Student: What stands out at this site on the IrrE N-terminal-like domain-containing protein from Actinomycetes?

Tutor: A glutamate in a target loop, which all three binding loops (CDRs) of the starting nanobody touch. Every structure and outcome we discuss is computed, not measured.

Student: Here is the target: MAASKFTKAYAKRIAEEERAELGYDLFQPLDPYLLAEHHGIHVFTLTDLASEGGVIQEAHAYFTNTRPAAFSGALLPIGTGHAIVVNSAHPAVRLRSTVAHELAHVLLEHEFTTTLHLSGRCRQSDSAQEDQAAELSGELLIPRDAAVRSALKQHDNDWVASTFEVSIEFARWRMNATGARTVAARARAKAAR

And the starting nanobody: EVQLQASGGGLVQAGGSLRLSCAASGSDFSTFAWAWYRQSPGKERELVAKSNDGSTIYADSVKGRFTISNDAAKNTVDLQMNSLKPEDTAVYYCNAKIAYKDRGILKEKDVWGQGTQVTVSS

Here is the predicted structure of the unmutated complex.
Amino acid sequence: MAASKFTKAYAKRIAEEERAELGYDLFQPLDPYLLAEHHGIHVFTLTDLASEGGVIQEAHAYFTNTRPAAFSGALLPIGTGHAIVVNSAHPAVRLRSTVAHELAHVLLEHEFTTTLHLSGRCRQSDSAQEDQAAELSGELLIPRDAAVRSALKQHDNDWVASTFEVSIEFARWRMNATGARTVAARARAKAAR
Amino acid sequence: EVQLQASGGGLVQAGGSLRLSCAASGSDFSTFAWAWYRQSPGKERELVAKSNDGSTIYADSVKGRFTISNDAAKNTVDLQMNSLKPEDTAVYYCNAKIAYKDRGILKEKDVWGQGTQVTVSS
């Protein structure tokens, strides 16, 4: 039901609204920690969870004892809101895309059925929801319109990664996923006629 | 708390070379992007070069002449400037984008160096 109503156009509209609310221009890299703060969401590393008591310490015990330690990030329900946990072993540029991905789940209102004390009922993996979150986080970090305009100017993936402050792997993925270079090539061929 | 220290500026003849260096110091941070900007009298500050996780971009006016490089182990960024022209005369500023913690909460911010004068005589 929710998956059948998700479109790339819907993700684009959400990302445009979020970027506009924070005052970002099309080519301005989005600060995912500022976006999290705008939505009342704090971002922690696993190490910081280990040093906190109470609910935060229980979340750390859950991830180290119940879920494998090799994770990128997670979205935790905390009271009526959320927190994001990231793997501090990952490079800072990777953490930025991880935070945007978890925020996309919140913005798309993907369901959470458990509190931490419901023992392993954090947000369950769902391939459709992960695809939707990847599309929205991609649009937040590198808008499709920016990808197309970058391709029209024949900018390479290094230029995109540096401009939007993402990893080269993320930039490559986003340029491929948008089809930006195919669109740009068709536009150049049409203009040459 | 995180501070950038820039060095390597000075006076050089046209066609010459200079190497600018910038070092970040402090605790509990990681740098994910470096940049060099410059500002000539009466002009706005402009991007010269940027490095993000090994990916680089350059202003058109310096491509092929300037090279940005960084050393993650030393928390430094350099700008090698070759074939210098009088129009390269400016105050050069290093910039770093860092991830840091504020009472356990992960955040990011820009940090700026104090600037170093580069003067290219004809």
């Amino acid at each position: 039901m929710a998956a059948s109503k998700f479109t790339k156009a819907y993700a684009k509209r959400i990302a445009e609204e979020e970027r506009a609310e924070l005052g970002y221009d099309l080519f301005q890299p989005l600060d995912p920690y500022l976006l999290a703060e705008h939505h009342g969401i704090h971002v922690f590393t696993l190490t910081d969870l280990a040093s906190e008591g109470g609910v935060i310490q229980e979340a750390h015990a859950y991830f180290t004892n119940t879920r494998p330690a090799a994770f990128s990030g997670a979205l935790l329900p905390i009271g009526t809101g959320h927190a994001i946990v990231v793997n501090s072993a990952h490079p800072a540029v990777r953490l930025r895309s991880t935070v945007a991905h978890e925020l996309a789940h919140v913005l798309l209102e993907h369901e959470f059925t458990t509190t931490l004390h419901l023992s392993g009922r954090c947000r369950q993996s769902d391939s459709a929801q992960e695809d939707q979150a990847a599309e929205l986080s991609g649009e937040l970090l590198i808008p499709r319109d920016a990808a197309v305009r970058s391709a029209l100017k024949q900018h390479d993936n290094d230029w995109v990664a540096s401009t939007f402050e993402v990893s080269i792997e993320f930039a490559r993925w986003r340029m491929n996923a948008t089809g930006a270079r195919t669109v740009a090539a068709r536009a150049r061929a049409k203009a040459a006629r | 708390e995180v501070q950038l220290q820039a060095s390597g500026g000075g006076l050089v003849q046209a066609g010459g070379s200079l190497r600018l260096s910038c070092a970040a110091s402090g605790s509990d941070f990681s740098t994910f992007a470096w940049a060099w900007y410059r500002q000539s009298p009466g002009k706005e500050r402009e991007l010269v070069a940027k490095s993000n996780d090994g990916s680089t971009i350059y202003a058109d006016s310096v491509k092929g002449r300037f090279t940005i490089s960084n050393d993650a182990a030393k928390n430094t960024v350099d700008l090698q400037m070759n074939s210098l022209k009088p129009e390269d005369t400016a105050v050069y500023y290093c910039n770093a984008k860092i991830a840091y913690k504020d009472r356990g909460i992960l955040k990011e911010k820009d940090v700026w160096g104090q600037g170093t004068q580069v003067t290219v005589s004809s």

Numbering is sequential along each chain, so that glutamate is Glu165. Does Leu106Ile give this binder better affinity than the starting design has?

Tutor: No, far poorer predicted affinity. Leu106 in CDR3 rests against target Tyr33 and Val43 and pairs its backbone with Val43, on a strand. The candidate has no reliable pose; isoleucine's branch near the backbone may fit badly there.

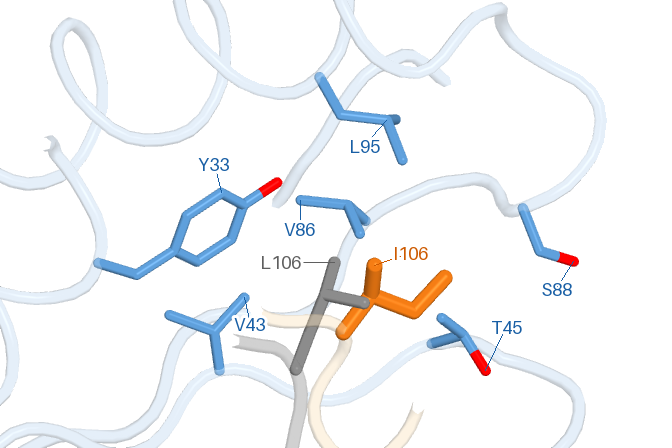
Leu106Ile laid onto the earlier pose near target Tyr33 and Val43, with the old side chain gray, the new orange and target residues blue. The close-ups each come from a single predicted structure, whose polar contacts are dashed; the description keeps to bonds found in a majority of the models.

Student: Could Phe32Tyr/Glu108Asp weaken the interaction?

Tutor: Yes, it likely weakens it greatly. Phe32 in CDR1 lies against target Ala92, Arg96 and Glu165, while Glu108 in CDR3 forms a salt bridge with that arginine. With no dependable pose, I cannot separate the added hydroxyl's effect from the shortened acid's.

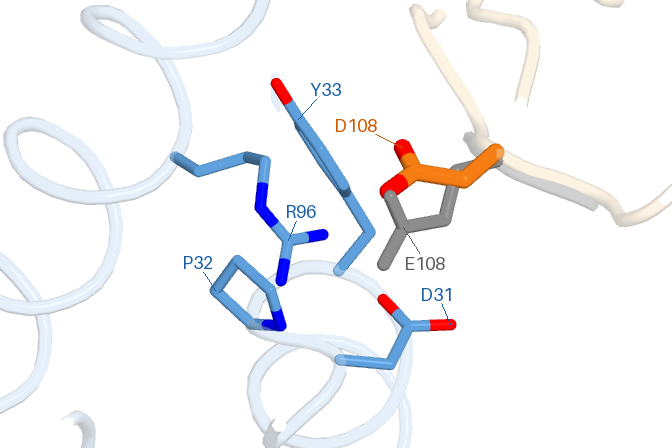
Glu108Asp laid onto the earlier pose, with target Asp31, Tyr33 and Arg96.

Student: True or false: Ser55Ala would cost the binder some binding.

Tutor: True, much of its predicted binding is lost. Ser55 in CDR2 hydrogen-bonds to target Asp158, which alanine's methyl cannot do. That may contribute, but the candidate's placement is too uncertain to establish a cause.

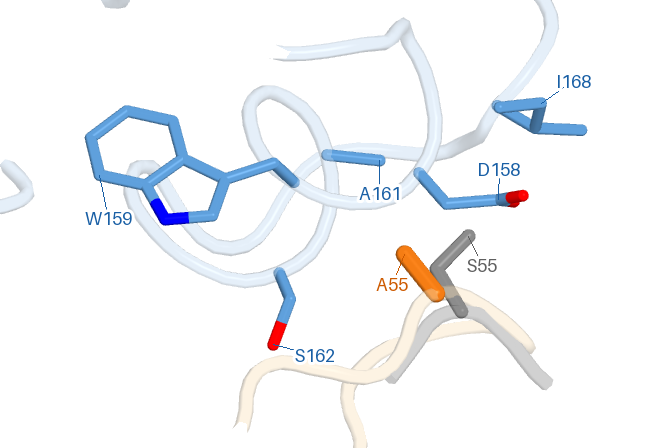
Ser55Ala laid onto the earlier pose, with target Asp158 and Ser162.

Student: How does Ser55Asp compare with the running best in affinity?

Tutor: It is predicted to fall far short, again without a trustworthy pose. A hydrogen-bond donor becomes an acid beside target Asp158, so repulsion is plausible.

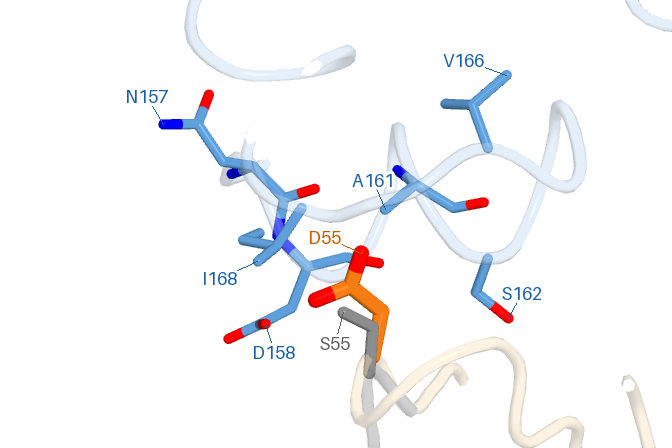
Ser55Asp laid onto the earlier pose, with target Asp158 and Ala161.

Student: What would you anticipate from Leu106Tyr?

Tutor: A steep decline in predicted binding. The binder docks differently, with Tyr106 against target Ser97, Glu169, Phe170 and Trp173. The long phenolic side chain may not fit leucine's place beside target Val43.

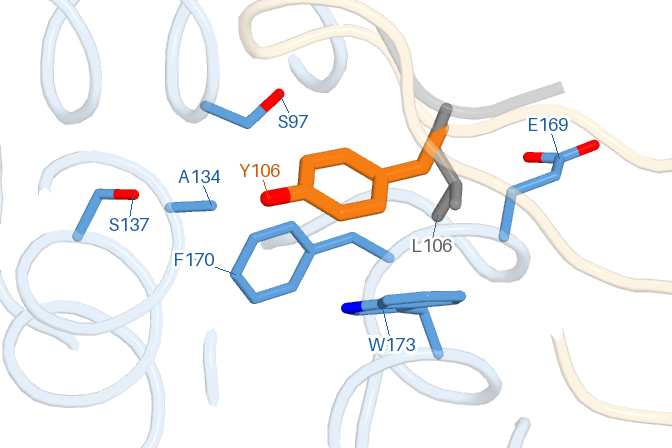
Leu106Tyr with the old binder laid onto the new pose, near target Phe170 and Trp173.

Student: Does Ser30Phe give better affinity?

Tutor: No, much poorer computed affinity. Ser30 in CDR1 only grazes target Ala92. Phe30 meets target Arg172, Trp173 and Asn176 in a different pose, which apparently compensates poorly for the original one.

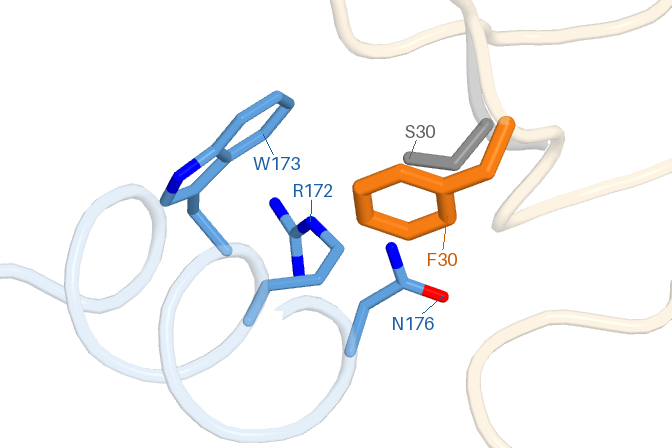
Ser30Phe with the old binder laid onto the new pose, near target Arg172, Trp173 and Asn176.

Student: Could Glu108Arg weaken the interaction?

Tutor: Yes, it likely weakens it. Arg108 gains a salt bridge to target Glu165, but loses glutamate's contact with target Tyr33 and puts a positive charge beside its former partner, Arg96. Those costs seem to outweigh the gain.

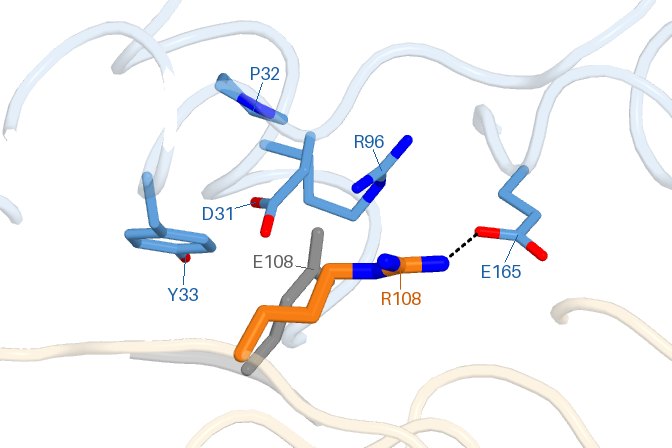
Glu108Arg with target Asp31, Arg96 and Glu165.

Student: True or false: Lys97Arg would cost some binding.

Tutor: False; it gains predicted binding and becomes the running best. Lys97 in CDR3 pairs with target Glu165, whereas Arg97 bridges to target Asp31. Its longer, broader charged group may help offset the negative charge where that aspartate and binder Glu108 sit together.

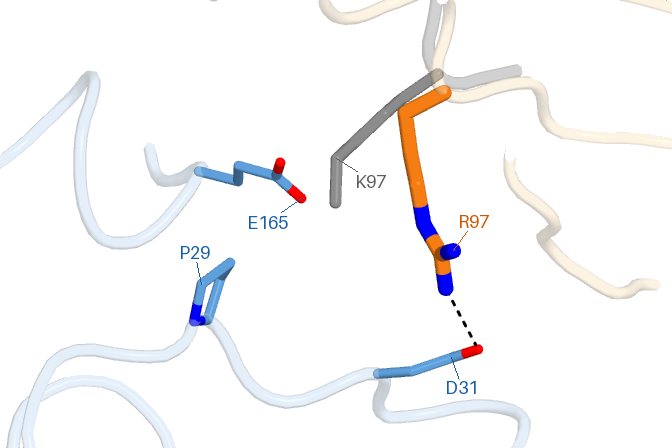
Lys97Arg with target Asp31 and Glu165.

Student: With Arg97 carried forward, how does Ser51Lys compare?

Tutor: It falls short in predicted affinity. Ser51 in CDR2 brushes target Ser162, but lysine finds no lasting partner. Binder Asn52 loses its hold on target Ala161 and Ser162, and binder Phe32 leaves target Glu165, suggesting that the larger side chain unsettles its neighbours.

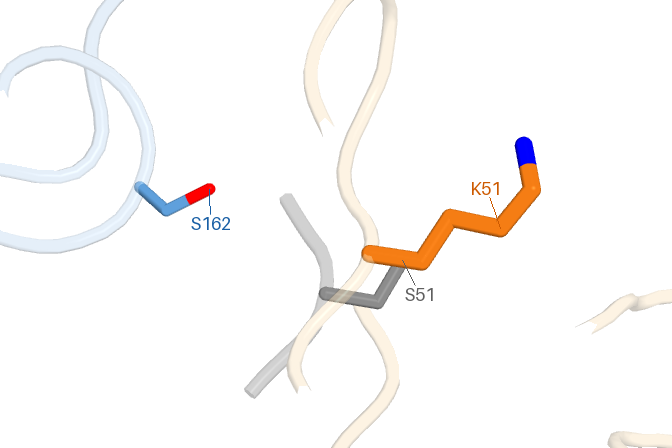
Ser51Lys with target Ser162.

Student: What would you anticipate from Ile105Val?

Tutor: Essentially no change in predicted binding. Both side chains at this CDR3 position lie against target His42 and Phe44, so isoleucine's extra carbon seems dispensable. The running best keeps Ile105.

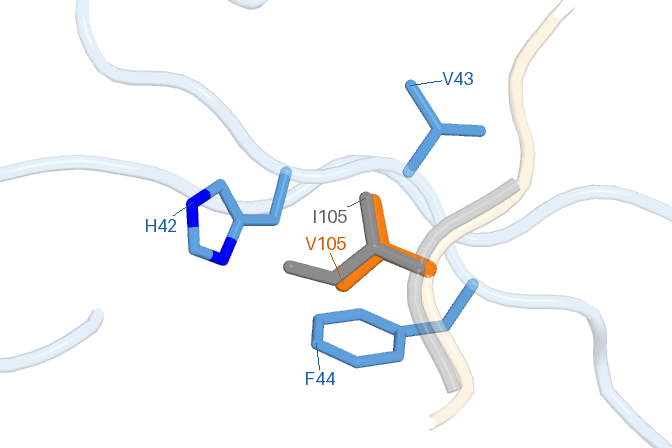
Ile105Val with target His42 and Phe44.

Student: Does Lys101Phe give better affinity?

Tutor: No, far poorer predicted affinity, and no convincing pose. Lys101 in CDR3 forms a salt bridge with Asp48 on a target helix. An uncharged ring cannot replace that pairing, which probably explains the loss.

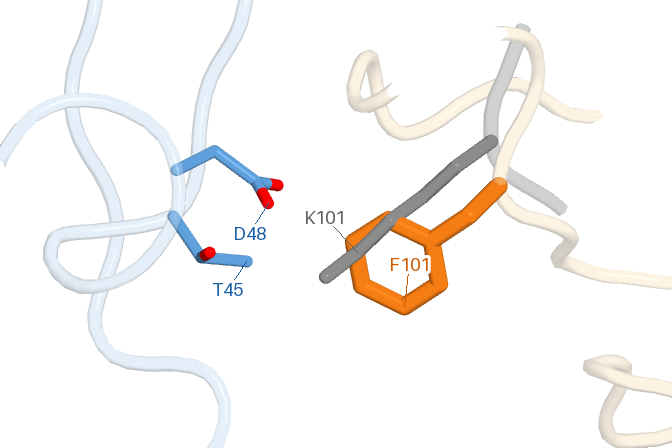
Lys101Phe laid onto the earlier pose, with target Thr45 and Asp48.

Student: Could Ile105Phe weaken the interaction?

Tutor: Unlikely; it should stay similar, and the running best is unchanged. The ring touches the same target His42 and Phe44, so this patch appears to accept hydrophobic side chains of several sizes.

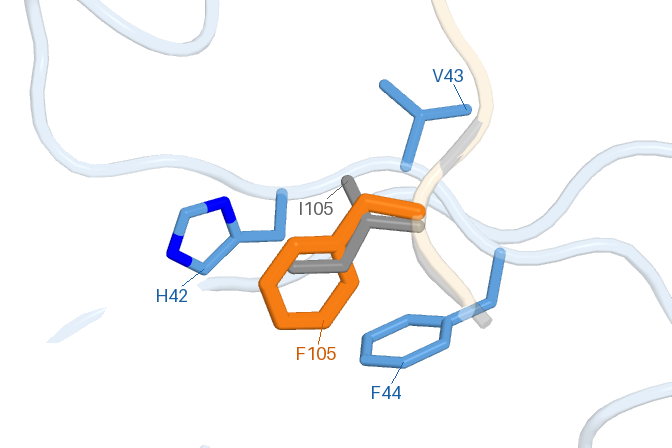
Ile105Phe with target His42 and Phe44.

Student: True or false: Arg97Lys/Glu108Met would cost some binding.

Tutor: False; predicted binding is retained, though neither swap is adopted. Lys97 returns to target Glu165. Met108 keeps glutamate's packing against target Asp31, Tyr33 and Arg96, shedding both the salt bridge and the like-charge clash, while binder Lys107 pairs with target Glu37. Since lysine alone does worse than arginine at 97, methionine may be making up the difference.

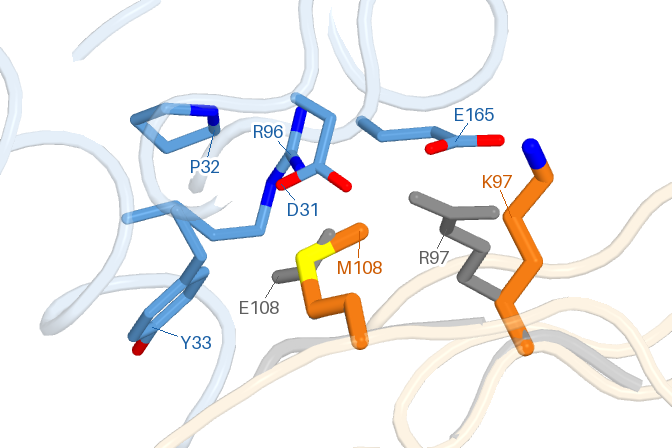
Arg97Lys/Glu108Met with target Asp31, Tyr33, Arg96 and Glu165.

Student: How does Asp53Ser/Ser55Ala compare with the running best?

Tutor: It matches it closely in predicted affinity and is not kept. In CDR2, Ser53 has less contact with target Val93 than aspartate does. Ala55 touches target Asp158 without the hydrogen bond, and binder Ala33 now meets target Glu165. So that bond is not always needed. Both Ser53 and Arg97 distinguish this from the earlier alanine candidate, and the contacts do not explain the tolerance.

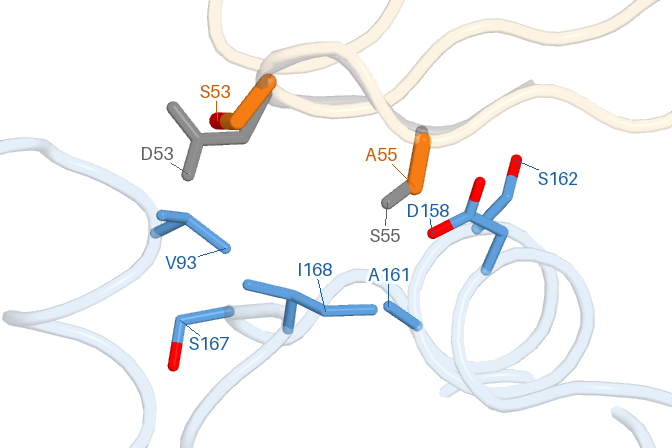
Asp53Ser/Ser55Ala with target Val93, Asp158 and Ser162.

Student: What would you anticipate from Asn52Asp?

Tutor: A large predicted decline, with no credible pose. Asn52 in CDR2 hydrogen-bonds to the backbone of target Ala161 and Val166. Aspartate has a similar shape but brings a negative charge against target Glu165, a likely source of repulsion.

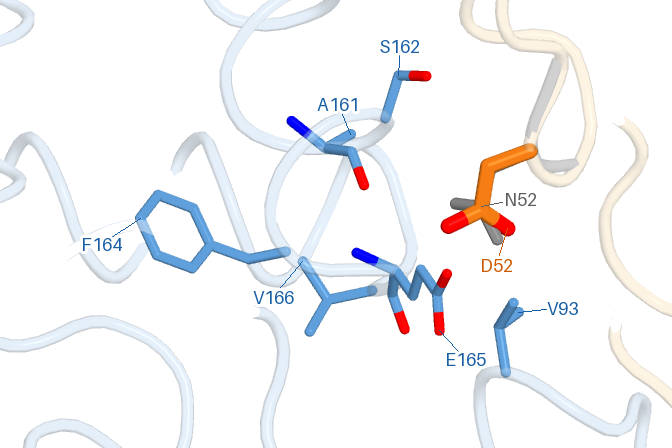
Asn52Asp laid onto the earlier pose, with target Ala161, Glu165 and Val166.

Student: Does Ser55Phe/Leu106His give better affinity?

Tutor: No, poorer predicted affinity. Phe55 gives up serine's hydrogen bond to target Asp158, although it reaches target Ile168 and makes a backbone hydrogen bond with Ser162. His106 preserves the pairing with target Val43 and adds contact with Thr45. Binder Phe32, meanwhile, loses target Glu165. Either swap could be responsible.

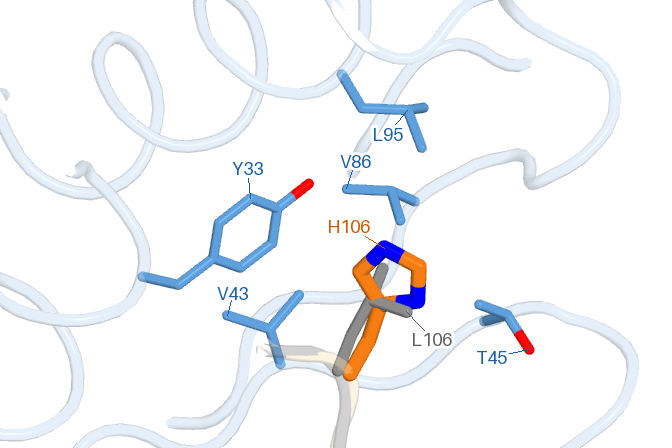
Leu106His with target Tyr33, Val43 and Thr45.

Student: Could Ser30Glu/Asn52Val weaken the interaction?

Tutor: Unlikely; it should strengthen it, and both swaps are kept. Where serine has no stable contact, Glu30 leans on target Ala92 and hydrogen-bonds to its backbone. Val52 gives up asparagine's hydrogen bonds but still sits against target Ser162 and Glu165, and binder Arg97 adds a salt bridge to that glutamate. Neither swap is tested alone, so the credit goes to the pair.

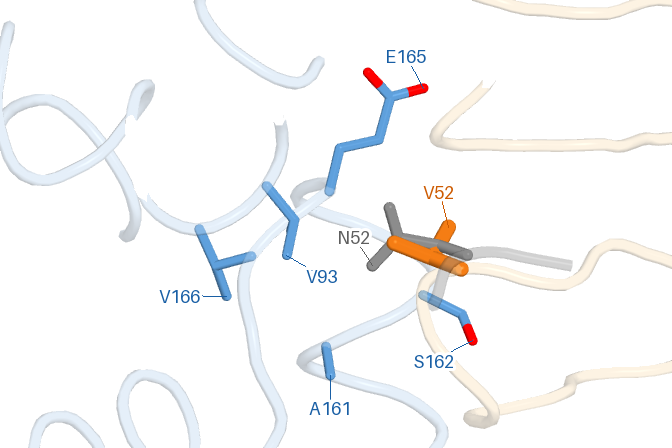
Asn52Val with target Ala161, Ser162 and Glu165.

Student: Which design is best overall?

Tutor: The one carrying Ser30Glu/Asn52Val/Lys97Arg. It has a confidently modelled interface and far better predicted binding than the start: EVQLQASGGGLVQAGGSLRLSCAASGSDFETFAWAWYRQSPGKERELVAKSVDGSTIYADSVKGRFTISNDAAKNTVDLQMNSLKPEDTAVYYCNARIAYKDRGILKEKDVWGQGTQVTVSS

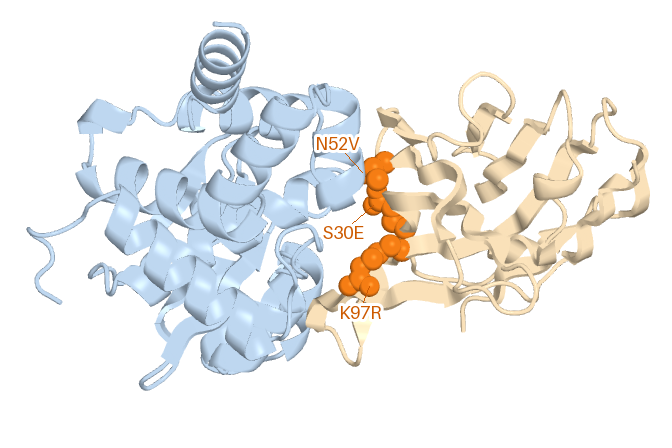
The final complex, with the target pale blue, the binder pale orange and side chains that differ from the start as orange spheres.

Student: What does this target want from a binder?

Tutor: The predictions favor positive side chains facing its acids: binder Arg97 bridging target Asp31 and Glu165, and Lys101 at target Asp48. Binder Lys50 also pairs with Glu165, and Ile57 covers target Trp159, though neither is varied. They favor leucine at binder 106, along the target's Val43 strand, and Glu30 together with a compact, uncharged Val52. Binder Phe32 lies against target Ala92, Arg96 and Glu165.

Binder position 105 accepts valine, isoleucine or phenylalanine. Position 108 suits glutamate, or methionine alongside Lys97, and serine is the safest choice at 55. On the binder, the predictions argue against aspartate at 52 or 55, arginine at 108, lysine at 51, phenylalanine at 30 or 101, and isoleucine or tyrosine at 106.